# Substitutions in an antibody Fv against a PepSY domain-containing protein

The target is a PepSY domain-containing protein from Flavobacterium: MIEPEKAVEIVKEYLDSNKITDVIVSERVRTQTIIIPHGAMKGKELTVHTVCYDYDHPYITSAVFITINAEDGTLLYGINSTRFFEFDE

The starting Fv, numbered sequentially along each chain: VH: QVQLVQSGAEVKKPGSSVKVSCKASGGTLGVPTISWVRQAPGQGLEYLGYILDDFDLTNYNEKFKGRVTITADKSTSTAYMELSSLRSEDTAVYYCARDEGDLTGFDNGLEVWGQGTMVTVSS VL: DVVMTQSPLSLPVTLGQPASISCRSSQSLLDSDGVNFLNWFQQRPGQSPRRLIYKGSNRDSGVPDRFSGSGSGTDFTLKISRVEAEDVGVYYCMQDLQRPPTFGQGTKLEIK

Predicted complex (target, then binder):
């Protein structure tokens, strides 16, 4: 099982790789066991780390939540104010 | 279902501060956002800011930046809004609000509201 | 800030008749995914606001189907097909596309 701090590192690397800037990544991680609502693992019960980032500017009304498999660090899905989204892997 | 219970009414003098609490019960998975909105007597609604409860991330309406502080205590499922340097114009009912924790990505997060807290600022 | 303008501000209605409330925004509320970030709230006398409609036209759970939201971009409408006594209150539109979220001035619905 990966540590919450590793999940934050994984998200920061994702943001950097995708050139997502002007955001604040929370160092707080939510860890929980849930039924996966979206993506390839939909319907499975997994322990996950959720990492959150918010935009550091006046025009975004919602944060972004990235869900990571706590067992192996795999990016499972993200949520923003309009949709679930997936990752290119 | 999520229920939000706020602290009781307060009477304050100009220049002082007020801190309103908002305790959540019956919460659902994946719901981190607590918003604060106020309503002056006989007037409309005005957004103050939010906190992402589990993530300790905040954002404030620029009109109140420097006077409003929103915090949360995860161990008690309670959020707080503190407004400083009070003026008579700050007399209002203060509401907390949040979403139910729906993971659809189309919900705006102002689904459930507290009962409101009357704050009266008078000399 | 995005300015939200409601009309009318006062709406006396006969029981059983339809009601219609207009909301205009100073900027488009349609995002790049084709979603309108426009919401409608009801505030009954002495109560907290209650969300009726989110994302332009979606009714919240438990909201009667006599309430409907329509419109896109800058012009939106809340309709009540047949007004009931329990519908008395103030109705607010709200945009949440841009920070800060902003509300219309409210429309007070009364039974005449």
């Amino acid at each position: 099982m990966i540590e919450p701090e590793k999940a934050v590192e994984i998200v920061k690397e994702y943001l950097d790789s995708n050139k997502i800037t002007d955001v604040i990544v929370s160092e707080r991680v939510r860890t929980q066991t849930i039924i996966i609502p979206h993506g390839a693992m939909k319907g499975k019960e997994l322990t996950v780390h959720t990492v959150c980032y918010d935009y550091d500017h006046p025009y975004i009304t919602s944060a972004v939540f990235i869900t990571i498999n706590a067992e192996d660090g795999t990016l499972l899905y993200g949520i923003n104010s309009t949709r679930f989204f997936e990752f290119d892997e | 279902q999520v229920q939000l219970v706020q602290s009781g009414a307060e009477v304050k003098k100009p220049g002082s501060s007020v801190k309103v609490s908002c305790k959540a019960s019956g919460g659902t998975l994946g719901v981190p956002t607590i918003s604060w909105v106020r309503q002056a007597p006989g007037q409309g609604l005005e957004y103050l800011g939010y906190i992402l409860d589990d993530f300790d991330l905040t954002n404030y309406n620029e009109k109140f930046k420097g006077r409003v502080t929103i915090t949360a205590d995860k161990s008690t499922s309670t959020a707080y809004m503190e407004l400083s340097s009070l003026r008579s114009e700050d007399t209002a009912v203060y509401y907390c609000a949040r979403d139910e924790g729906d993971l659809t990505g189309f919900d705006n997060g102002l689904e459930v509201w507290g009962q409101g807290t009357m704050v009266t600022v008078s000399s | 800030d995005v300015v939200m303008t409601q009309s009318p501000l006062s709406l006396p209605v006969t029981l059983g008749q339809p009601a219609s409330i207009s909301c205009r925004s100073s900027q488009s509320l349609l995002d790049s995914d084709g979603v309108n970030f426009l919401n409608w709230f009801q505030q009954r006398p002495g109560q907290s606001p209650r969300r009726l409609i989110y994302k332009g036209s979606n009714r919240d759970s438990g909201v009667p189907d006599r309430f409907s939201g329509s419109g896109s971009g800058t012009d939106f409408t809340l309709k009540i097909s047949r007004v009931e006594a329990e519908d008395v209150g103030v109705y607010y539109c709200m945009q949440d596309l841009q920070r800060p979220p902003t509300f219309g001035q409210g429309t007070k619905l009364e039974i005449k």

Every structure and change in binding described here is predicted, and none has been measured.

## Round 1: VL glutamine 98 to arginine

Q: VL Gln98 rests against target Tyr59. What does a positive charge do here?

A: Predicted binding holds steady. Arg98 meets the same ring, and the starting design remains the parent sequence, the base for the next round.

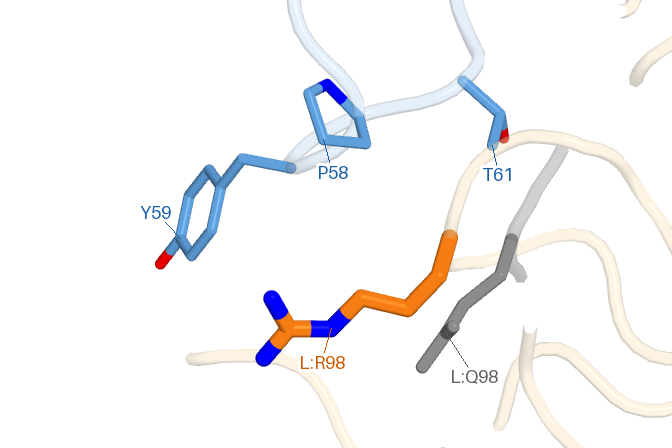
VL glutamine 98 (gray) to arginine (orange), with target Pro58, Tyr59 and Thr61 in blue. Dashes in these pictures mark polar contacts in a single prediction; only those that persist from model to model count as bonds in the text.

## Round 2: VH leucine 29 to serine

Q: VH Leu29 has no stable contact with the target. Does a small polar residue matter?

A: The calculation sees no real difference. Ser29 also stays unengaged, VL Arg99 loses its hydrogen bond to the target's His57 backbone, and the parent sequence stands.

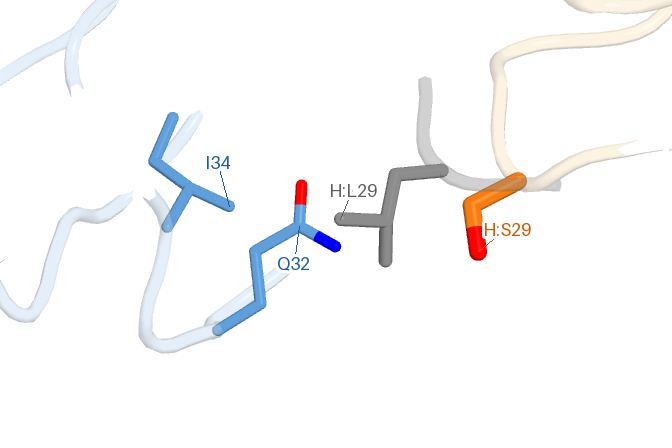
VH leucine 29 to serine, with target Gln32 and Ile34.

## Round 3: VH threonine 104 to valine

Q: VH Thr104 grazes target Phe84. What if its hydroxyl becomes a methyl?

A: The variant ties in silico and is not kept. Val104 lies against target Phe65, a hydrophobic contact that apparently adds little alone.

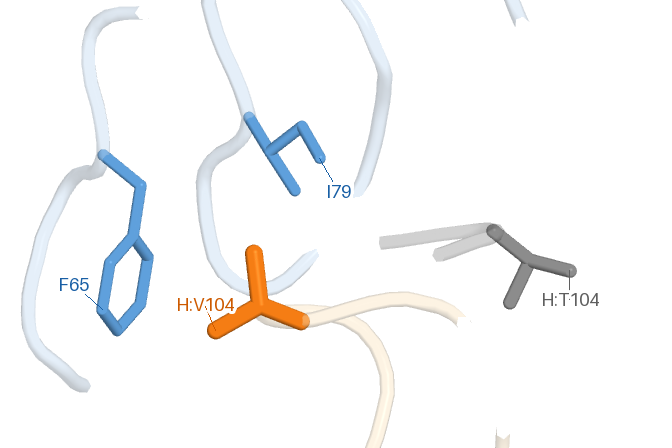
VH threonine 104 to valine, with target Phe65 and Ile79, the old binder overlaid on the new pose.

## Round 4: VL glutamine 98 to leucine

Q: How does a hydrophobic residue compare with VL Gln98 against target Tyr59?

A: It is an equivalent predicted binder, so glutamine stays. Leu98 keeps the contact, and VH Phe106 now meets target Thr61. With polar, charged and hydrophobic residues performing alike, position 98 seems permissive.

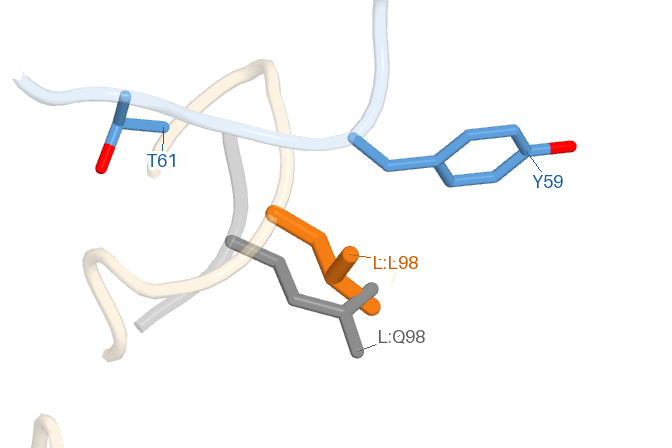
VL glutamine 98 to leucine, with target Tyr59 and Thr61.

## Round 5: VH glycine 105 to isoleucine

Q: VH Gly105 skims target Ile79, Asn80, Ser81 and Phe84. What comes of adding a branched side chain?

A: The prediction hardly moves, and the parent sequence is retained. Ile105 finds no lasting partner, while VH Leu57 loses contact with target Cys52 and Tyr53.

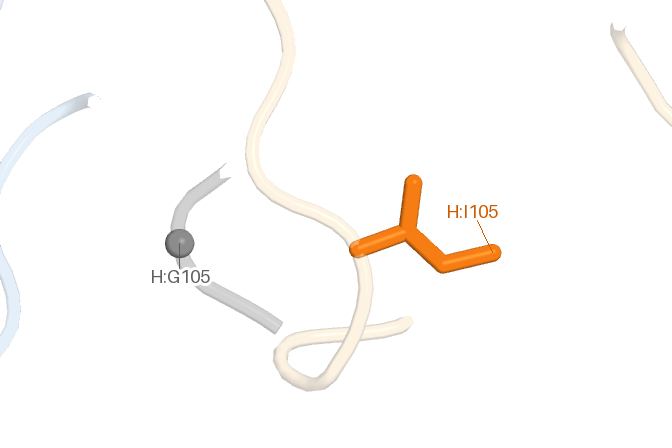
VH glycine 105 to isoleucine, the old binder overlaid on the new pose.

## Round 6: VH leucine 52 to isoleucine, threonine 104 to valine, glycine 105 to isoleucine and phenylalanine 106 to histidine

Q: VH Leu52 sits against target Phe65, and VH Phe106 against target Thr82. VH Thr104 and Gly105 only brush the region around target Phe84. What happens when all four change?

A: The combination outperforms the parent sequence in silico and replaces it. Ile105 now nestles against target Thr82, Arg83 and Phe84, and Ile52 still meets Phe65. Val104 has no stable contact, His106 grazes target Ser81, and VH Phe55 gains target Arg28.

Perhaps the smaller residue at 106 lets CDR-H3 seat Ile105 against the target loop. Neither Val104 nor Ile105 helps alone, however, and no single substitution can take the credit.

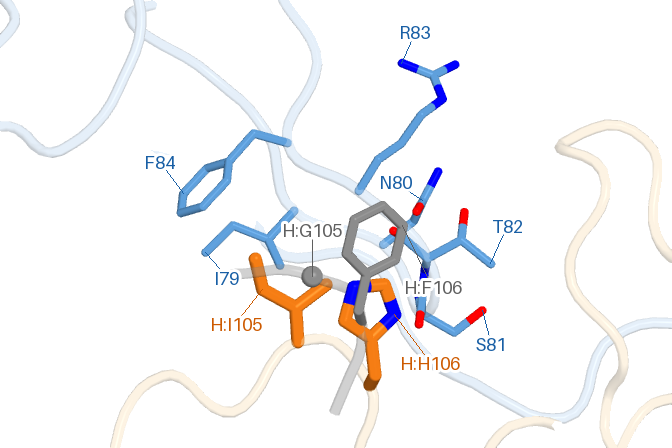
VH glycine 105 to isoleucine and phenylalanine 106 to histidine, with target Ile79 through Phe84.

## Round 7: VH glycine 30 to serine, phenylalanine 55 to leucine and aspartate 56 to glutamine; VL arginine 99 to valine

Q: VH Gly30 brushes target Arg30, VH Phe55 covers a patch including target Ser26, Cys52 and Phe65, and VH Asp56 pairs with target Arg28. VL Arg99 forms a salt bridge with target Asp54 and hydrogen bonds to the backbone beyond it. How do the replacements fare?

A: They are strongly disfavored by the calculation and dropped. No reliable pose emerges, so new contacts cannot be read. Losing an aromatic anchor and charge pairing together is a plausible cause.

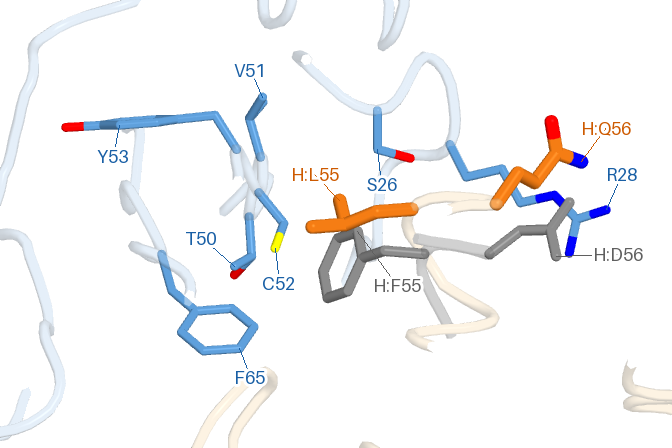
VH phenylalanine 55 to leucine and aspartate 56 to glutamine, overlaid on the earlier pose, with target Ser26, Arg28, Cys52 and Phe65.

## Round 8: VH leucine 57 to valine and isoleucine 105 to methionine; VL aspartate 31 to asparagine and phenylalanine 37 to histidine

Q: VH Leu57 lies on target Ser26, Cys52 and Tyr53. VH Ile105 and VL Phe37 press on the target's Thr82 loop, which VL Asp31 just reaches. What do these fairly conservative substitutions yield?

A: They yield a poorer predicted binder, which is set aside. Met105 preserves the loop contacts, but Val57 trades leucine's patch for target Asp54, His37 only skims the loop, and Asn31 disengages. Looser packing at 57 and 37 may be responsible.

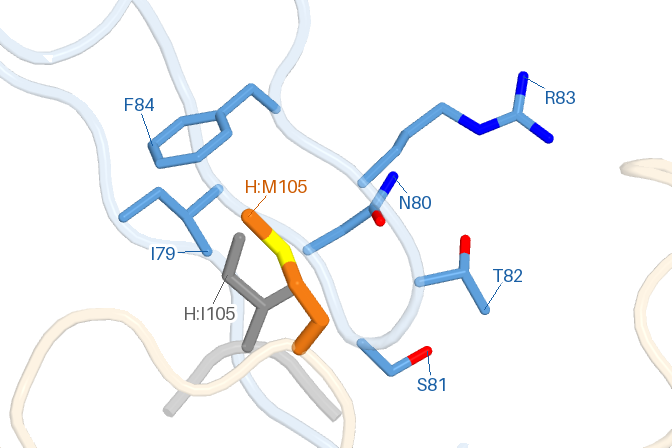
VH isoleucine 105 to methionine, with target Ile79 through Phe84.

## Round 9: VH threonine 33 to glutamate, aspartate 99 to arginine and isoleucine 105 to threonine; VL valine 35 to isoleucine

Q: VH Thr33 and Asp99 have no regular target partners, whereas VH Ile105 and VL Val35 both contact target Thr82. Which way does this set go?

A: It underperforms in silico and is discarded. Thr105 keeps target Arg83 and Phe84, but neither it nor Ile35 holds Thr82. That loss could explain the result, though Glu33 and Arg99, still unengaged, might also disturb the VH loops.

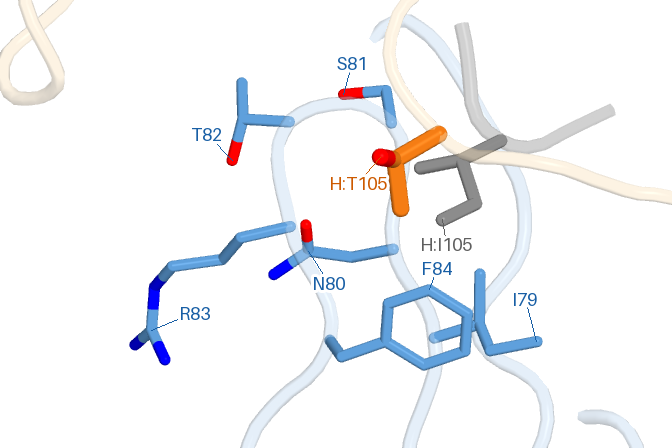
VH isoleucine 105 to threonine, with target Ile79 through Phe84.

## Round 10: VL aspartate 33 to asparagine

Q: VL Asp33 hydrogen bonds to target Thr82 and forms a salt bridge with target Arg83. What follows from neutralizing it?

A: Computed binding is about the same, and aspartate stays. Asn33 merely grazes Thr82, but new contacts may compensate: the VH Gly30 backbone bonds to target Arg30, and VH Ile52 reaches target Cys52.

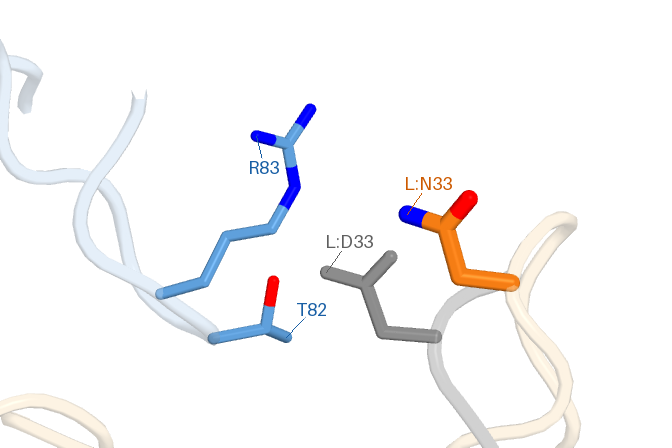
VL aspartate 33 to asparagine, with target Thr82 and Arg83.

## Round 11: VH histidine 106 to glutamate

Q: VH His106 lightly touches target Ser81. Does an acid behave differently?

A: The calculation has no clear preference, leaving the parent sequence in place. Glu106 makes the same faint contact and finds no salt bridge with the target.

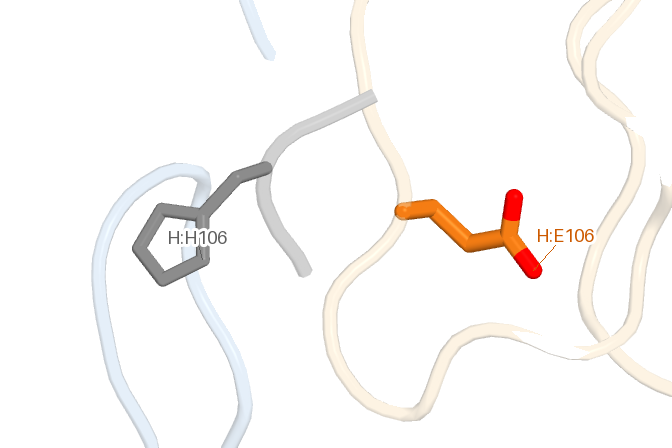
VH histidine 106 to glutamate, the old binder overlaid on the new pose.

## Round 12: VH tyrosine 50 to leucine, leucine 57 to isoleucine and isoleucine 105 to leucine; VL arginine 99 to leucine

Q: VH Tyr50 and VL Arg99 both bond to target Asp54. VH Leu57 covers the patch around target Cys52, and VH Ile105 the target's Thr82 loop. How does an all-aliphatic set compare?

A: It is disfavored by the calculation and left behind. Leu50 and Leu99 gather on target Ile60, abandoning Asp54 and arginine's backbone bonds. Ile57 loses target Tyr53, and Leu105 loses Thr82. The new hydrophobic contacts probably cannot repay the lost polar network.

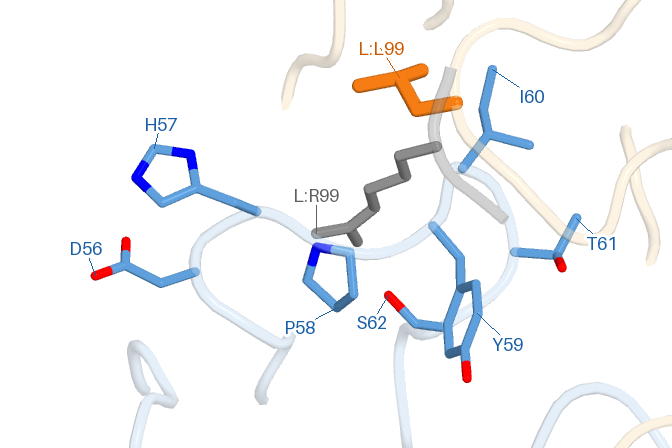
VL arginine 99 to leucine, with target Asp56 through Ser62.

## Round 13: VH histidine 106 to asparagine

Q: VH His106 still sits at the fringe of target Ser81. What about a small neutral amide?

A: This variant is a better predicted binder and becomes the parent sequence. Asn106 also just brushes Ser81, so the contacts do not explain the gain.

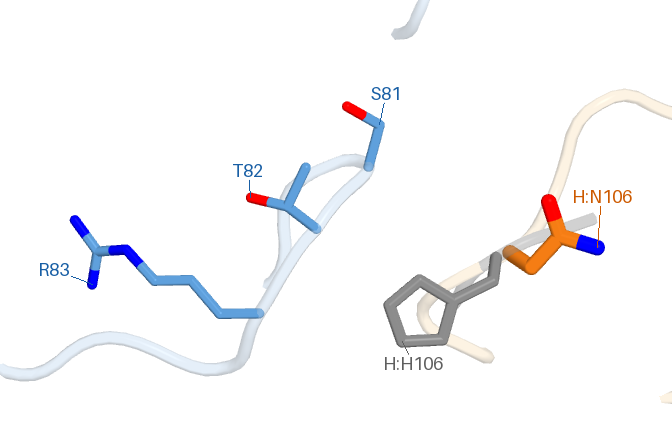
VH histidine 106 to asparagine, with target Ser81, Thr82 and Arg83.

## Round 14: VH asparagine 108 to tryptophan

Q: VH Asn108 makes no consistent target contact. What does a large aromatic residue bring?

A: The variant underperforms badly in silico and is rejected. Trp108 packs against and hydrogen bonds to target Thr61, but VL Arg99 loses Thr61 and its bond to the target's His57 backbone. VH Asp102 also loses its salt bridge with target Arg30. The bulky ring appears to displace more valuable interactions than it adds.

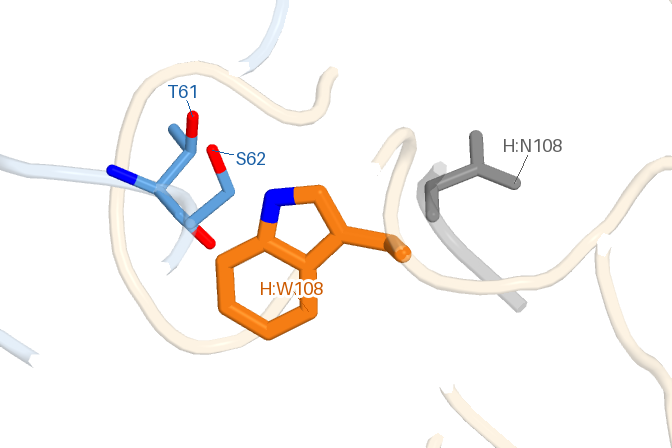
VH asparagine 108 to tryptophan, with target Thr61 and Ser62.

## Round 15: VH leucine 57 to lysine and aspartate 102 to glycine; VL aspartate 33 to threonine and arginine 99 to glutamine

Q: VH Leu57 occupies the target's Cys52 patch. VH Asp102, VL Asp33 and VL Arg99 pair with target Arg30, Arg83 and Asp54, respectively. What does this redistribution of charge do?

A: The result is a far poorer predicted binder, and the parent sequence stands. Lys57 shifts to target Asp54, Gly102 disengages, Thr33 hydrogen bonds to Arg83, and Gln99 only leans on target Pro58 and Tyr59. The lost salt bridges and backbone bonds likely contribute, although their shares cannot be separated.

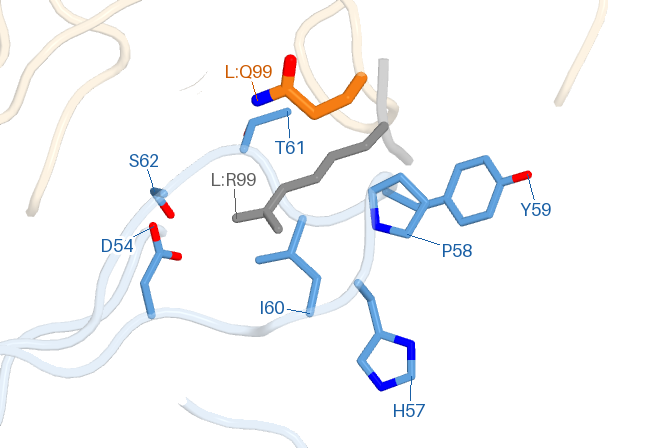
VL arginine 99 to glutamine, with target Asp54 and His57 through Ser62.

## Round 16: VH leucine 29 to aspartate

Q: VH Leu29 remains without a stable target partner. Does a negative charge change things?

A: Predicted binding is level, and leucine stays. Asp29 forms a salt bridge and a backbone hydrogen bond with target Arg30. However, VH Asp102 loses that arginine and VH Lys74 brings a like charge near it, so the effects may cancel.

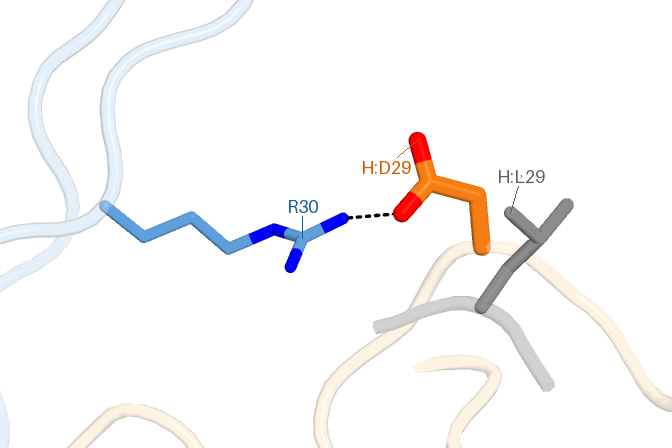
VH leucine 29 to aspartate, with target Arg30.

## What this target wants from a binder

The best design comes from round 13 and is a far better predicted binder than the start. It carries VH Ile52, Val104, Ile105 and Asn106.

Its sequence: VH: QVQLVQSGAEVKKPGSSVKVSCKASGGTLGVPTISWVRQAPGQGLEYLGYIIDDFDLTNYNEKFKGRVTITADKSTSTAYMELSSLRSEDTAVYYCARDEGDLVINDNGLEVWGQGTMVTVSS VL: DVVMTQSPLSLPVTLGQPASISCRSSQSLLDSDGVNFLNWFQQRPGQSPRRLIYKGSNRDSGVPDRFSGSGSGTDFTLKISRVEAEDVGVYYCMQDLQRPPTFGQGTKLEIK

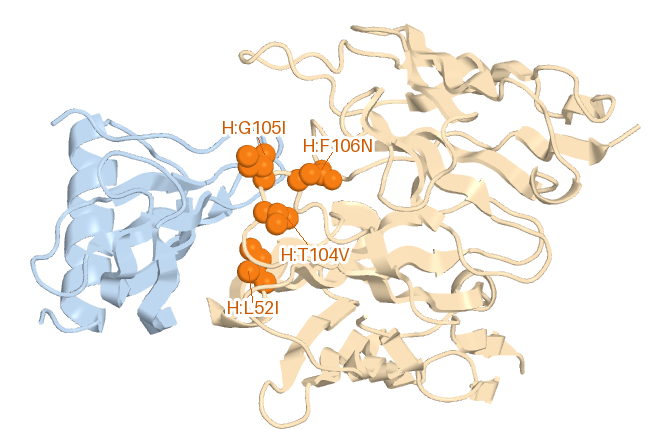
The final complex, with the target pale blue, the binder pale orange and the substituted side chains as orange spheres.

The predictions favor aromatic VH Phe55 and aliphatic VH Ile52 and Leu57 over the target strands around Cys52 and Phe65. Nearby, acidic VH Asp54, Asp56 and Asp102 complement target Arg28 and Arg30. Target Asp54 is served by the hydroxyl of VH Tyr50 and the charge of VL Arg99, which also bonds to the adjoining loop's backbone. Every variant lacking that arginine is disfavored, though always alongside other substitutions.

At the target's Thr82 loop, the calculation favors hydrophobic packing from VH Ile105, VL Val35 and VL Phe37, with asparagine the preferred residue tried at VH 106. VH 29 and VL 98 appear tolerant.

The predictions argue against tryptophan's bulk at VH 108, stripping several salt bridges together, and exchanging the polar network for hydrophobic contacts. A new contact needs to be weighed against whatever it displaces.